The starting design was an 88-residue helical minibinder modelled against the ribosomal protein S18 acetylase RimI from Micromonosporaceae.

Target: MPPAYGRAAGCRVATVWWAGGVTTALIAPAAPVDAGEILTVQRAAYVVEAQRYADPFLPPLTETLEEVRAALADGQVVLAARLGSRLVGSVRARVEGGTAHVGRLSVAPDQQGRGLGGRLLRAVEAACADRVSRFALFTGADSGQNLRLYHRHGYQVVGHRPDPNGIRLALLEKRLTPVADPNGSACG

Starting design: MSDKLTEKEQKELNEMAEEELKDEGLTDEEKALLKKYAKAMGNWSLEQLDEYMEYVKWYDIDTRQGKLVYSLAEIVKEYKKERRERLQ

Predicted structure:
């Protein structure tokens, strides 16, 4: 309940605070203790895709706690987003051969639609940028919201493939500009 | 058409996969999943198999299901390479 005008000037300050009360989630490297919360948010976030494609065996839904712990221990880039003490999102990247393979982008259902997915994507790209010339990822070809998110962040669909359940997966890539000047000048 | 297996060929593939994966300690659920997946993969081209294996390699290979599915795809690919040679 916002403070009413009859309560004092503090009601206006509280109203301004409330209007500016967009609480910003903080994104940082995940720690091993985060594994349970990451799995929880991941499963909640991917239920919509499972329903869209009628496939309860999507990898984000079959991954176990032990496997999430292994991902945290094995040198993958794993980021967590926290709103206060609550983990509300995560993302991973595996770096290999100059490519960051981005996956497991998850946002808690009550925090979706607020730009956090894009912030996580930009954060994991920044975390890998000095090691790669390319980012790659997959999403379902009928996942329009996901496709729009990736397109806004410079990804392009470069192909499709089936999966064993008949889902069409879209392959998306984003290339970083080479160190060379894009104008073709000899800038040092 | 040329990538689609006959019922006899699908049975041969299923038996080959079952034998090659017998030491993985498959649960009944895993056996059912892999049989379903082998049927789908049997209808794919070698290029589609390679593209799917690339996806699994980068996004799911660290899980037991991902490892099993990758191994299955390798078995299907080998079977289809031999089949292509018979049909040339």
């Amino acid at each position: 309940m916002p403070p009413a005008y009859g309560r004092a000037a503090g009601c206006r300050v509280a109203t301004v605070w409330w209007a500016g009360g967009v609480t910003t989630a903080l994104i940082a490297p995940a720690a091993p203790v985060d594994a349970g919360e990451i799995l929880t948010v991941q499963r909640a976030a991917y239920v919509v895709e499972a329903q869209r494609y009628a496939d309860p065996f999507l990898p984000p839904l079959t991954e176990t706690l032990e496997e999430v712990r292994a991902a945290l221990a094995d040198g993958q880039v794993v980021l967590a987003a926290r709103l206060g003490s609550r983990l509300v999102g995560s993302v991973r990247a595996r770096v290999e051969g100059g490519t960051a393979h981005v996956g497991r982008l998850s946002v808690a259902p009550d925090q979706q639609g607020r730009g956090l997915g894009g912030r996580l994507l930009r954060a994991v790209e920044a975390a890998c940028a000095d090691r790669v010339s390319r980012f790659a990822l997959f999403t379902g070809a009928d996942s329009g919201q996901n496709l729009r998110l990736y397109h806004r962040h410079g990804y392009q669909v470069v192909g499709h493939r089936p999966d064993p359940n008949g889902i069409r997966l879209a392959l998306l890539e984003k290339r970083l500009t080479p160190v060379a000047d894009p104008n073709g000048s000899a800038c040092g | 058409m040329s990538d689609k297996l006959t019922e006899k060929e699908q049975k041969e593939l299923n038996e080959m996969a079952e034998e090659e994966l017998k030491d993985e300690g498959l649960t009944d659920e895993e056996k059912a999943l892999l049989k379903k997946y082998a049927k789908a993969m049997g209808n794919w081209s070698l290029e589609q198999l390679d593209e799917y294996m690339e996806y699994v390699k980068w996004y799911d290979i660290d899980t037991r299901q991902g490892k099993l599915v990758y191994s299955l795809a390798e078995i299907v690919k080998e079977y289809k390479k031999e089949r292509r040679e018979r049909l040339q």

The binder's helix 2 and the following Trp44 lay against the target loop around Pro164. Helix 3 ran across the target's strands, bringing binder Tyr55, Trp58 and Tyr59 to the surface around target His101 and Phe138. The next loop and the start of helix 4 met target Phe57, Pro59, Thr62, Glu67 and Arg104. All structures and outcomes here are computed predictions, untested by experiment. Each trial was compared with the best design up to that point, called the parent sequence.

Trial 1 checked E24Y, A38E and A40K in silico, and they looked like a large downgrade. The variant could not be placed reliably on the target. Of the original binder residues, only Ala40 had made steady contact, against target Pro164. A long lysine may have crowded that spot, though the other mutations could also have contributed.

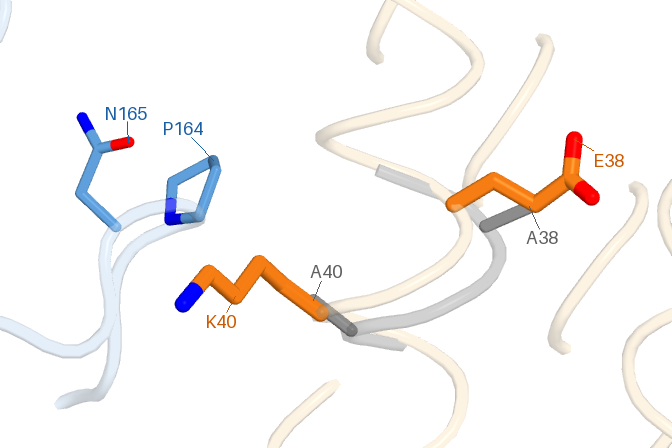
A40K and A38E near target Pro164 and Asn165, with old side chains gray, new ones orange and target residues blue. Dashes in these pictures mark polar contacts in a single prediction; some don't hold up in repeat predictions, and the text doesn't count them.

With E29K and D62N in trial 2, predicted binding stayed about the same. Binder Lys29 rested against target Phe57, which the glutamate had only grazed. Binder Asn62 gave up a salt bridge to target Arg94 and a hydrogen bond to Gln76, but also removed a negative charge near Asp74. These effects may have cancelled.

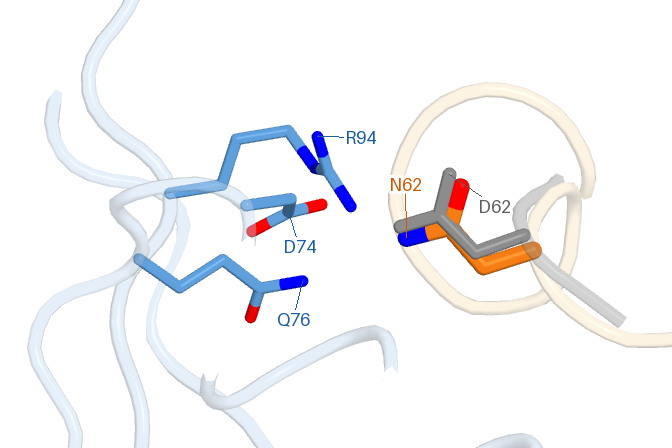
D62N with target Asp74, Gln76 and Arg94.

The E51D, Y59L and R64H form of the binder, in trial 3, was predicted to grip the target far less tightly. No dependable complex emerged. In the parent, binder Glu51 had touched target Arg161, and the backbone of binder Arg64 had bonded to target Glu67. Binder Tyr59 had lain against target Phe138 and hydrogen-bonded to His101 and the backbone of Ala136 and Leu137. Leucine cannot supply those bonds, but the blame could not be divided.

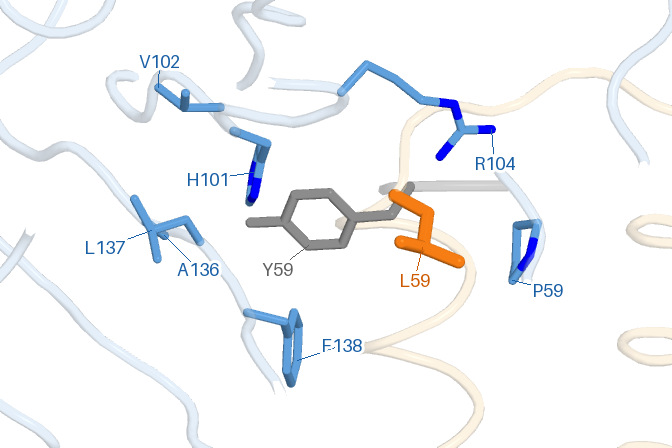
Y59L, overlaid on the parent's pose, with target His101, Ala136, Leu137 and Phe138.

Upon A40G in trial 4, the complex was predicted to form more readily. Glycine made less contact with target Pro164 than alanine had, but binder Met41 now reached that proline. Binder Lys36 traded its hydrogen bond to target Asn165 for simple contact. Removing the methyl group perhaps let helix 2 settle better against the loop. This became the parent sequence.

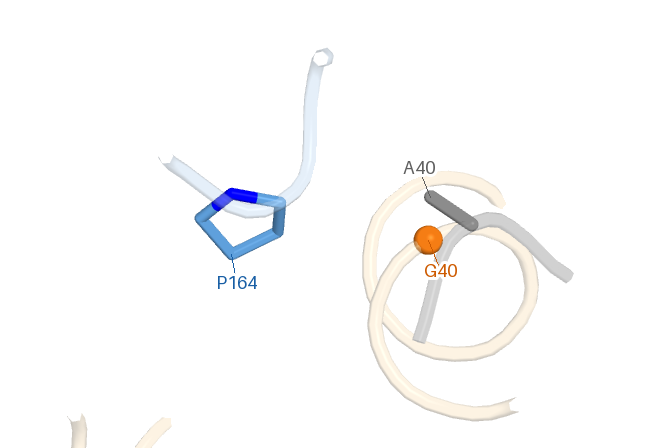
A40G beside target Pro164.

Trial 5 evaluated K36D and E51M, giving a far looser predicted binder than the parent sequence. Its position on the target was uncertain. Binder Lys36 had touched target Asn165, and binder Glu51 had formed a salt bridge with target Arg161. Methionine cannot keep that charge pair, and the short aspartate may have suited position 36 poorly.

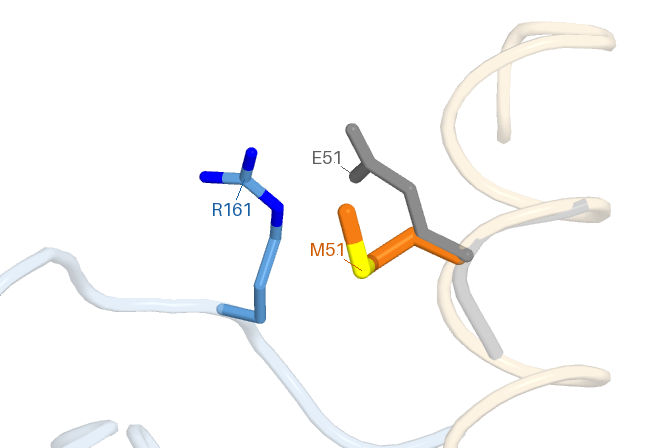
E51M, overlaid on the parent's pose, with target Arg161.

Checked computationally in trial 6, K35R, K57Y and Y70F looked like a wash. Binder positions 35 and 70 had no lasting target contact before or after. Binder Tyr57 touched and hydrogen-bonded to target Glu96, where the lysine had only brushed Arg94, but the new contact brought no evident net gain.

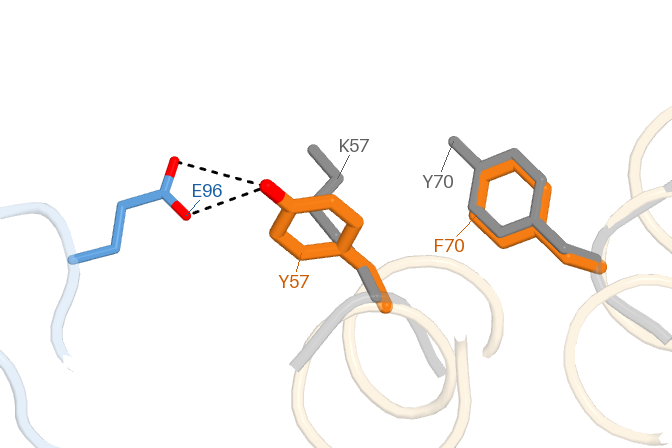
K57Y and Y70F with target Glu96.

With D60N in trial 7, predicted binding went down. Binder Asn60 still lay against target Pro59, but the salt bridge to target Arg104 disappeared, and a new contact between binder Tyr52 and target Asp163 did not compensate. Asparagine is nearly the same shape as aspartate, so the negative charge was probably what mattered.

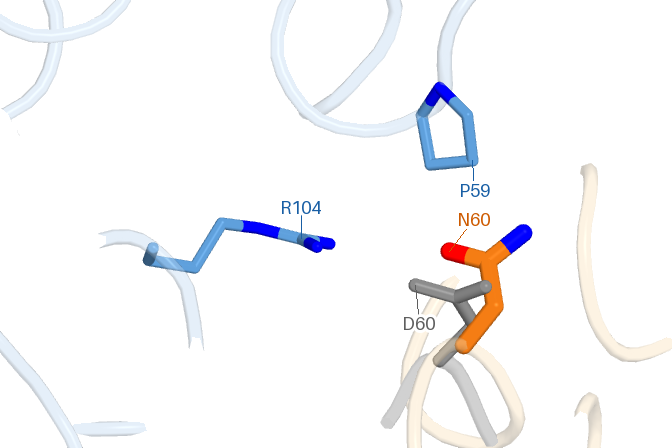
D60N with target Pro59 and Arg104.

In trial 8, the K36L and E51K form was expected to hold the target much less tightly. The modelling found no convincing placement. Leucine replaced the binder lysine beside target Asn165, while Lys51 put a positive charge where glutamate had paired with target Arg161. Repulsion was plausible, although neither mutation was tested alone.

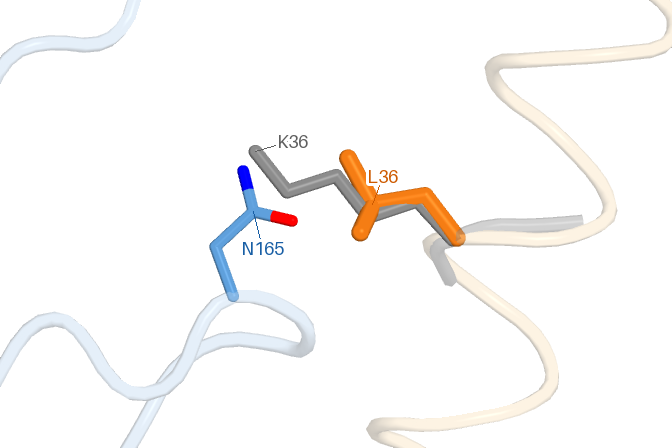
K36L, overlaid on the parent's pose, with target Asn165.

Upon T63R and R64H in trial 9, the modelled complex formed far less readily. The binding arrangement was again unresolved. Binder Thr63 had nestled against target Glu63 and Glu67, and the backbone of binder Arg64 had bonded to that same Glu67. Arginine might seem suited to acidic neighbours, but these mutations may have disturbed the turn into helix 4.

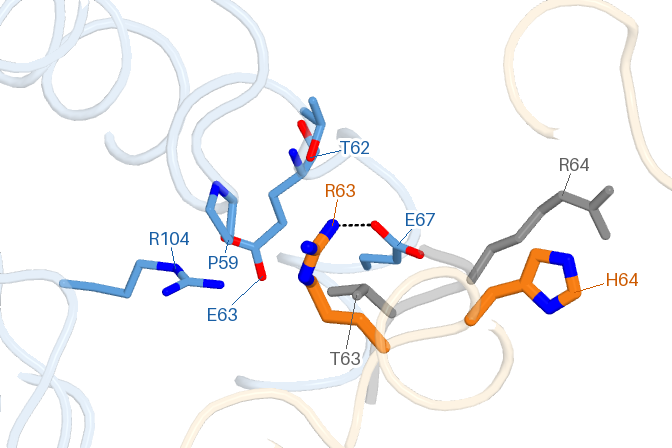
T63R and R64H with target Pro59, Thr62, Glu63, Glu67 and Arg104.

Trial 10 evaluated Q65M, and the result was predicted to bind about as tightly as the parent sequence. Binder Gln65 had hydrogen-bonded to target Thr62 and the backbone of Phe57, whereas methionine only skimmed Thr62. Binder Lys36 regained its bond to target Asn165, which may have offset the loss.

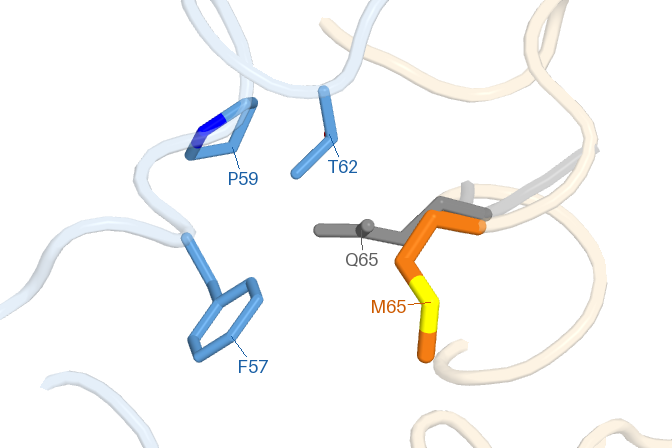
Q65M with target Phe57, Pro59 and Thr62.

Trial 11 checked Y59E in silico, and it looked like a downgrade. Binder Glu59 gained a salt bridge to target Arg104 and still touched Phe138, but lost the tyrosine's hydrogen bonds to His101 and the backbone of Ala136 and Leu137. A charge pair apparently could not replace a broad aromatic ring and its hydroxyl on these strands.

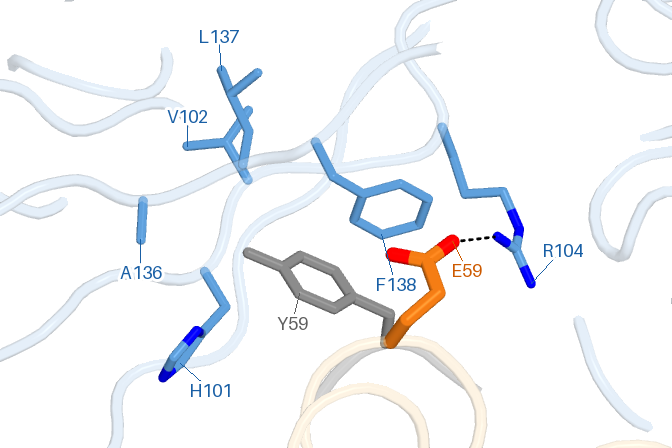
Y59E with target His101, Arg104, Ala136, Leu137 and Phe138.

With E29A and Q65R in trial 12, predicted binding went up. Binder Arg65 kept the hydrogen bond to the backbone of target Phe57 and, though no longer bonded to Thr62, lay along both Thr62 and Pro59. Binder Ala29 just reached target Phe57, while binder Lys36 shifted toward target Ala54, Asp55 and Phe57, and some helix 2 contacts with Pro164 and Asn165 lapsed. Arginine's long reach may have helped, but the credit belonged to the pair. Both were carried forward.

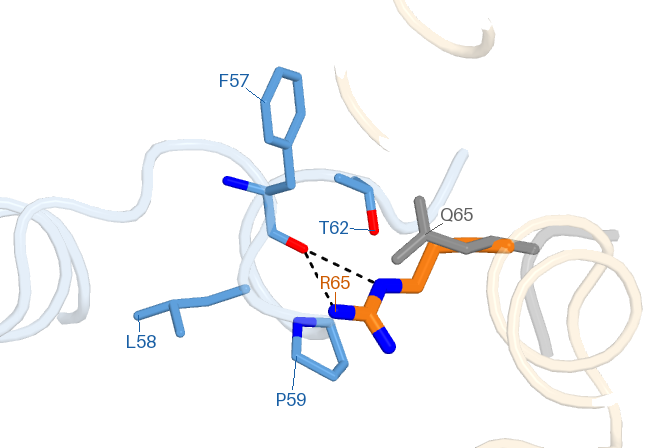
Q65R with target Phe57, Leu58, Pro59 and Thr62.

The L33M, Q48E and I61P form in trial 13 was predicted to grip the target more tightly. Binder Met33 and Glu48 kept their predecessors' contacts with target Phe57 and Pro162, respectively, and position 61 stayed clear of the target. The visible change lay elsewhere: binder Trp58 left target Glu96, settled against Ala136 and Phe138, and hydrogen-bonded to His101, which binder Tyr59 released. Proline may have reshaped the nearby loop, but no mutation was isolated. All three entered the parent sequence.

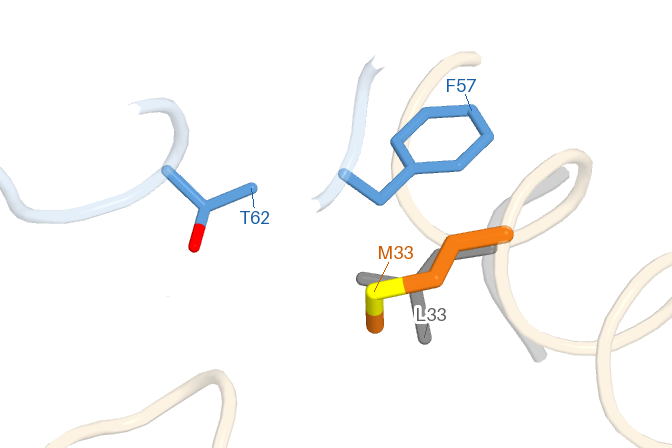
L33M with target Phe57 and Thr62.

Upon K36Y in trial 14, the complex was predicted to form less readily. Binder Tyr36 kept the hydrogen bond to the backbone of target Ala54 and the contacts with Asp55 and Phe57, but touched Asn165 without bonding to it. Binder Tyr52 and Trp58 lost target Pro162 and Leu171, respectively, although helix 2 gained contacts. A flexible, positive side chain seemed better suited to this site beside target Asp55.

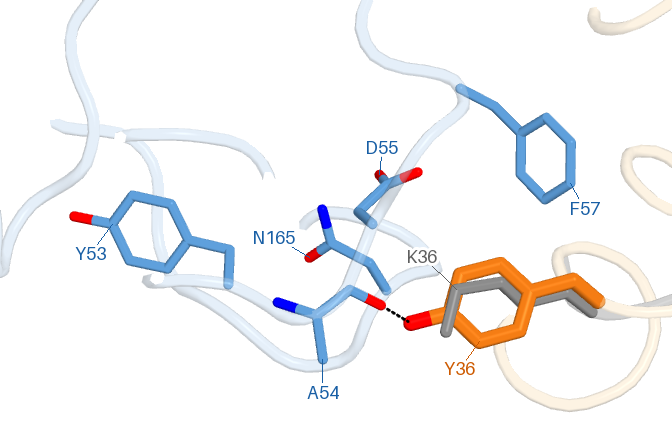
K36Y with target Ala54, Asp55, Phe57 and Asn165.

Trial 15 evaluated W44Y, T63R and R65M, giving a much looser predicted binder than the parent sequence. Binder Tyr44 bonded to the backbone of target Asp163 but lost the tryptophan's contact with Pro164. Binder Met65 lost its hold on target Phe57 and Pro59. Binder Arg63 gained a salt bridge to target Glu67 and hydrogen bonds to Thr62, yet brought its charge close to Arg104. The losses and the possible repulsion seemed to outweigh the new bonds.

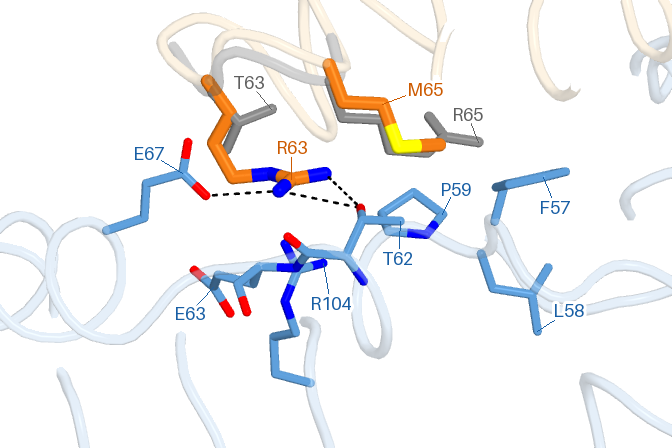
T63R and R65M with target Phe57, Pro59, Thr62, Glu67 and Arg104.

Checked computationally in trial 16, A32V, G40S and Y52I looked like a step down. Binder Val32 made fuller contact with target Phe57, and binder Ser40 hydrogen-bonded to the target backbone from Pro164 to Gly166. However, binder Ile52 traded target Pro162 for Asp163, and binder Trp58 lost its Ala136 contact and His101 bond. Gains along the loops may have cost the binder its fit on the strands.

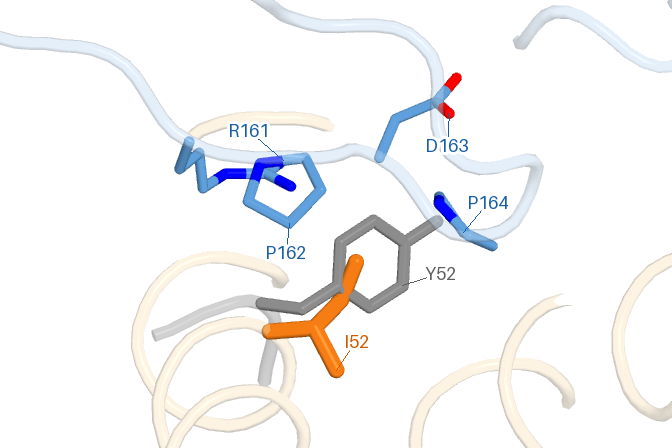
Y52I with target Arg161, Pro162, Asp163 and Pro164.

With E48T and Y52V in trial 17, predicted binding fell sharply. Binder Thr48 scarcely reached target Pro162, though Val52 still touched Pro162 and Pro164. Binder Trp44 slid from target Pro162 and Asp163 toward Asn165, and binder Lys36 lost its bond to Asn165. These shorter, branched side chains may have supported the target loop less well.

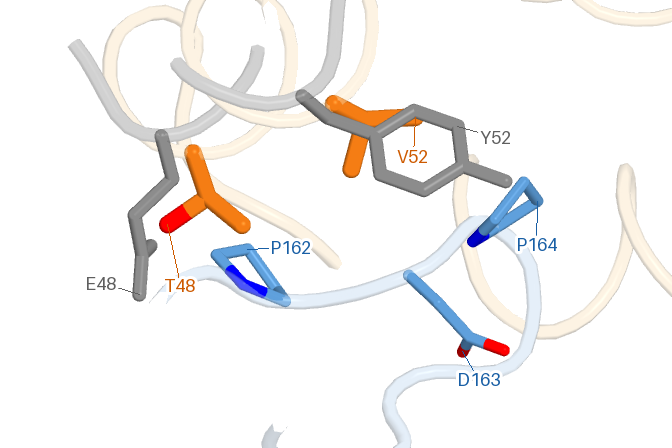
Y52V and E48T with target Pro162, Asp163 and Pro164.

In trial 18, the Y37F, E48D and R65K form was predicted to grip far less tightly. It could not be positioned with any certainty. Binder Tyr37 had hydrogen-bonded to target Asp55 and the backbone of Phe57, using a hydroxyl that phenylalanine lacks. The other mutations shortened the binder side chains facing target Pro162 and Pro59. Each looked conservative, and their separate costs remained unknown.

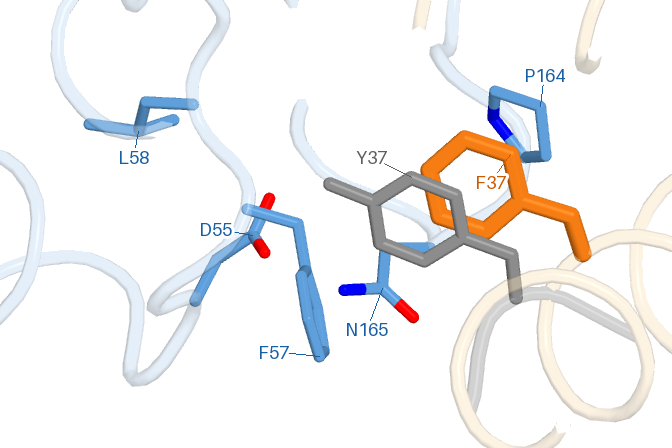
Y37F with target Asp55, Phe57, Leu58, Pro164 and Asn165.

The best design came from trial 13 and carried E29A, L33M, A40G, Q48E, I61P and Q65R. Its interface was modelled with confidence, and its predicted binding was far better than that of the starting design.

Final design: MSDKLTEKEQKELNEMAEEELKDEGLTDAEKAMLKKYAKGMGNWSLEELDEYMEYVKWYDPDTRRGKLVYSLAEIVKEYKKERRERLQ

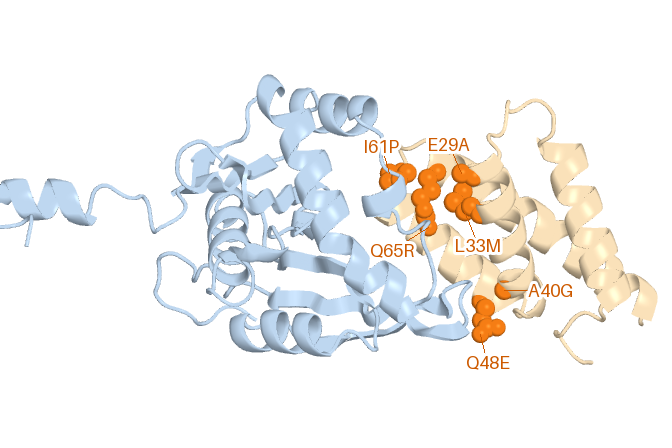
The whole final complex, with the target pale blue, the binder pale orange and side chains that differ from the start as orange spheres.

For this target, the predictions favored broad aromatic side chains: binder Tyr55, Trp58 and Tyr59 around target Phe138, and binder Trp44 and Tyr52 against target Pro162 and Pro164. Around the target's Ala54 to Phe57 loop, they favored a nonpolar residue at binder position 33 and hydrogen-bond donors at Lys36, Tyr37 and Arg65. Single mutations gave the clearest support for lysine at 36, glycine at 40, tyrosine at 59 and a negative charge at 60 facing target Arg104.

The predictions argued, less directly, against losing the glutamate at binder position 51 near target Arg161, shortening the side chains at 48 and 52, or introducing Arg63 or His64 near target Glu67, since those mutations were only tried in combination. Above all, they favored preserving the fit across both the loops and the strands over adding a local bond at its expense.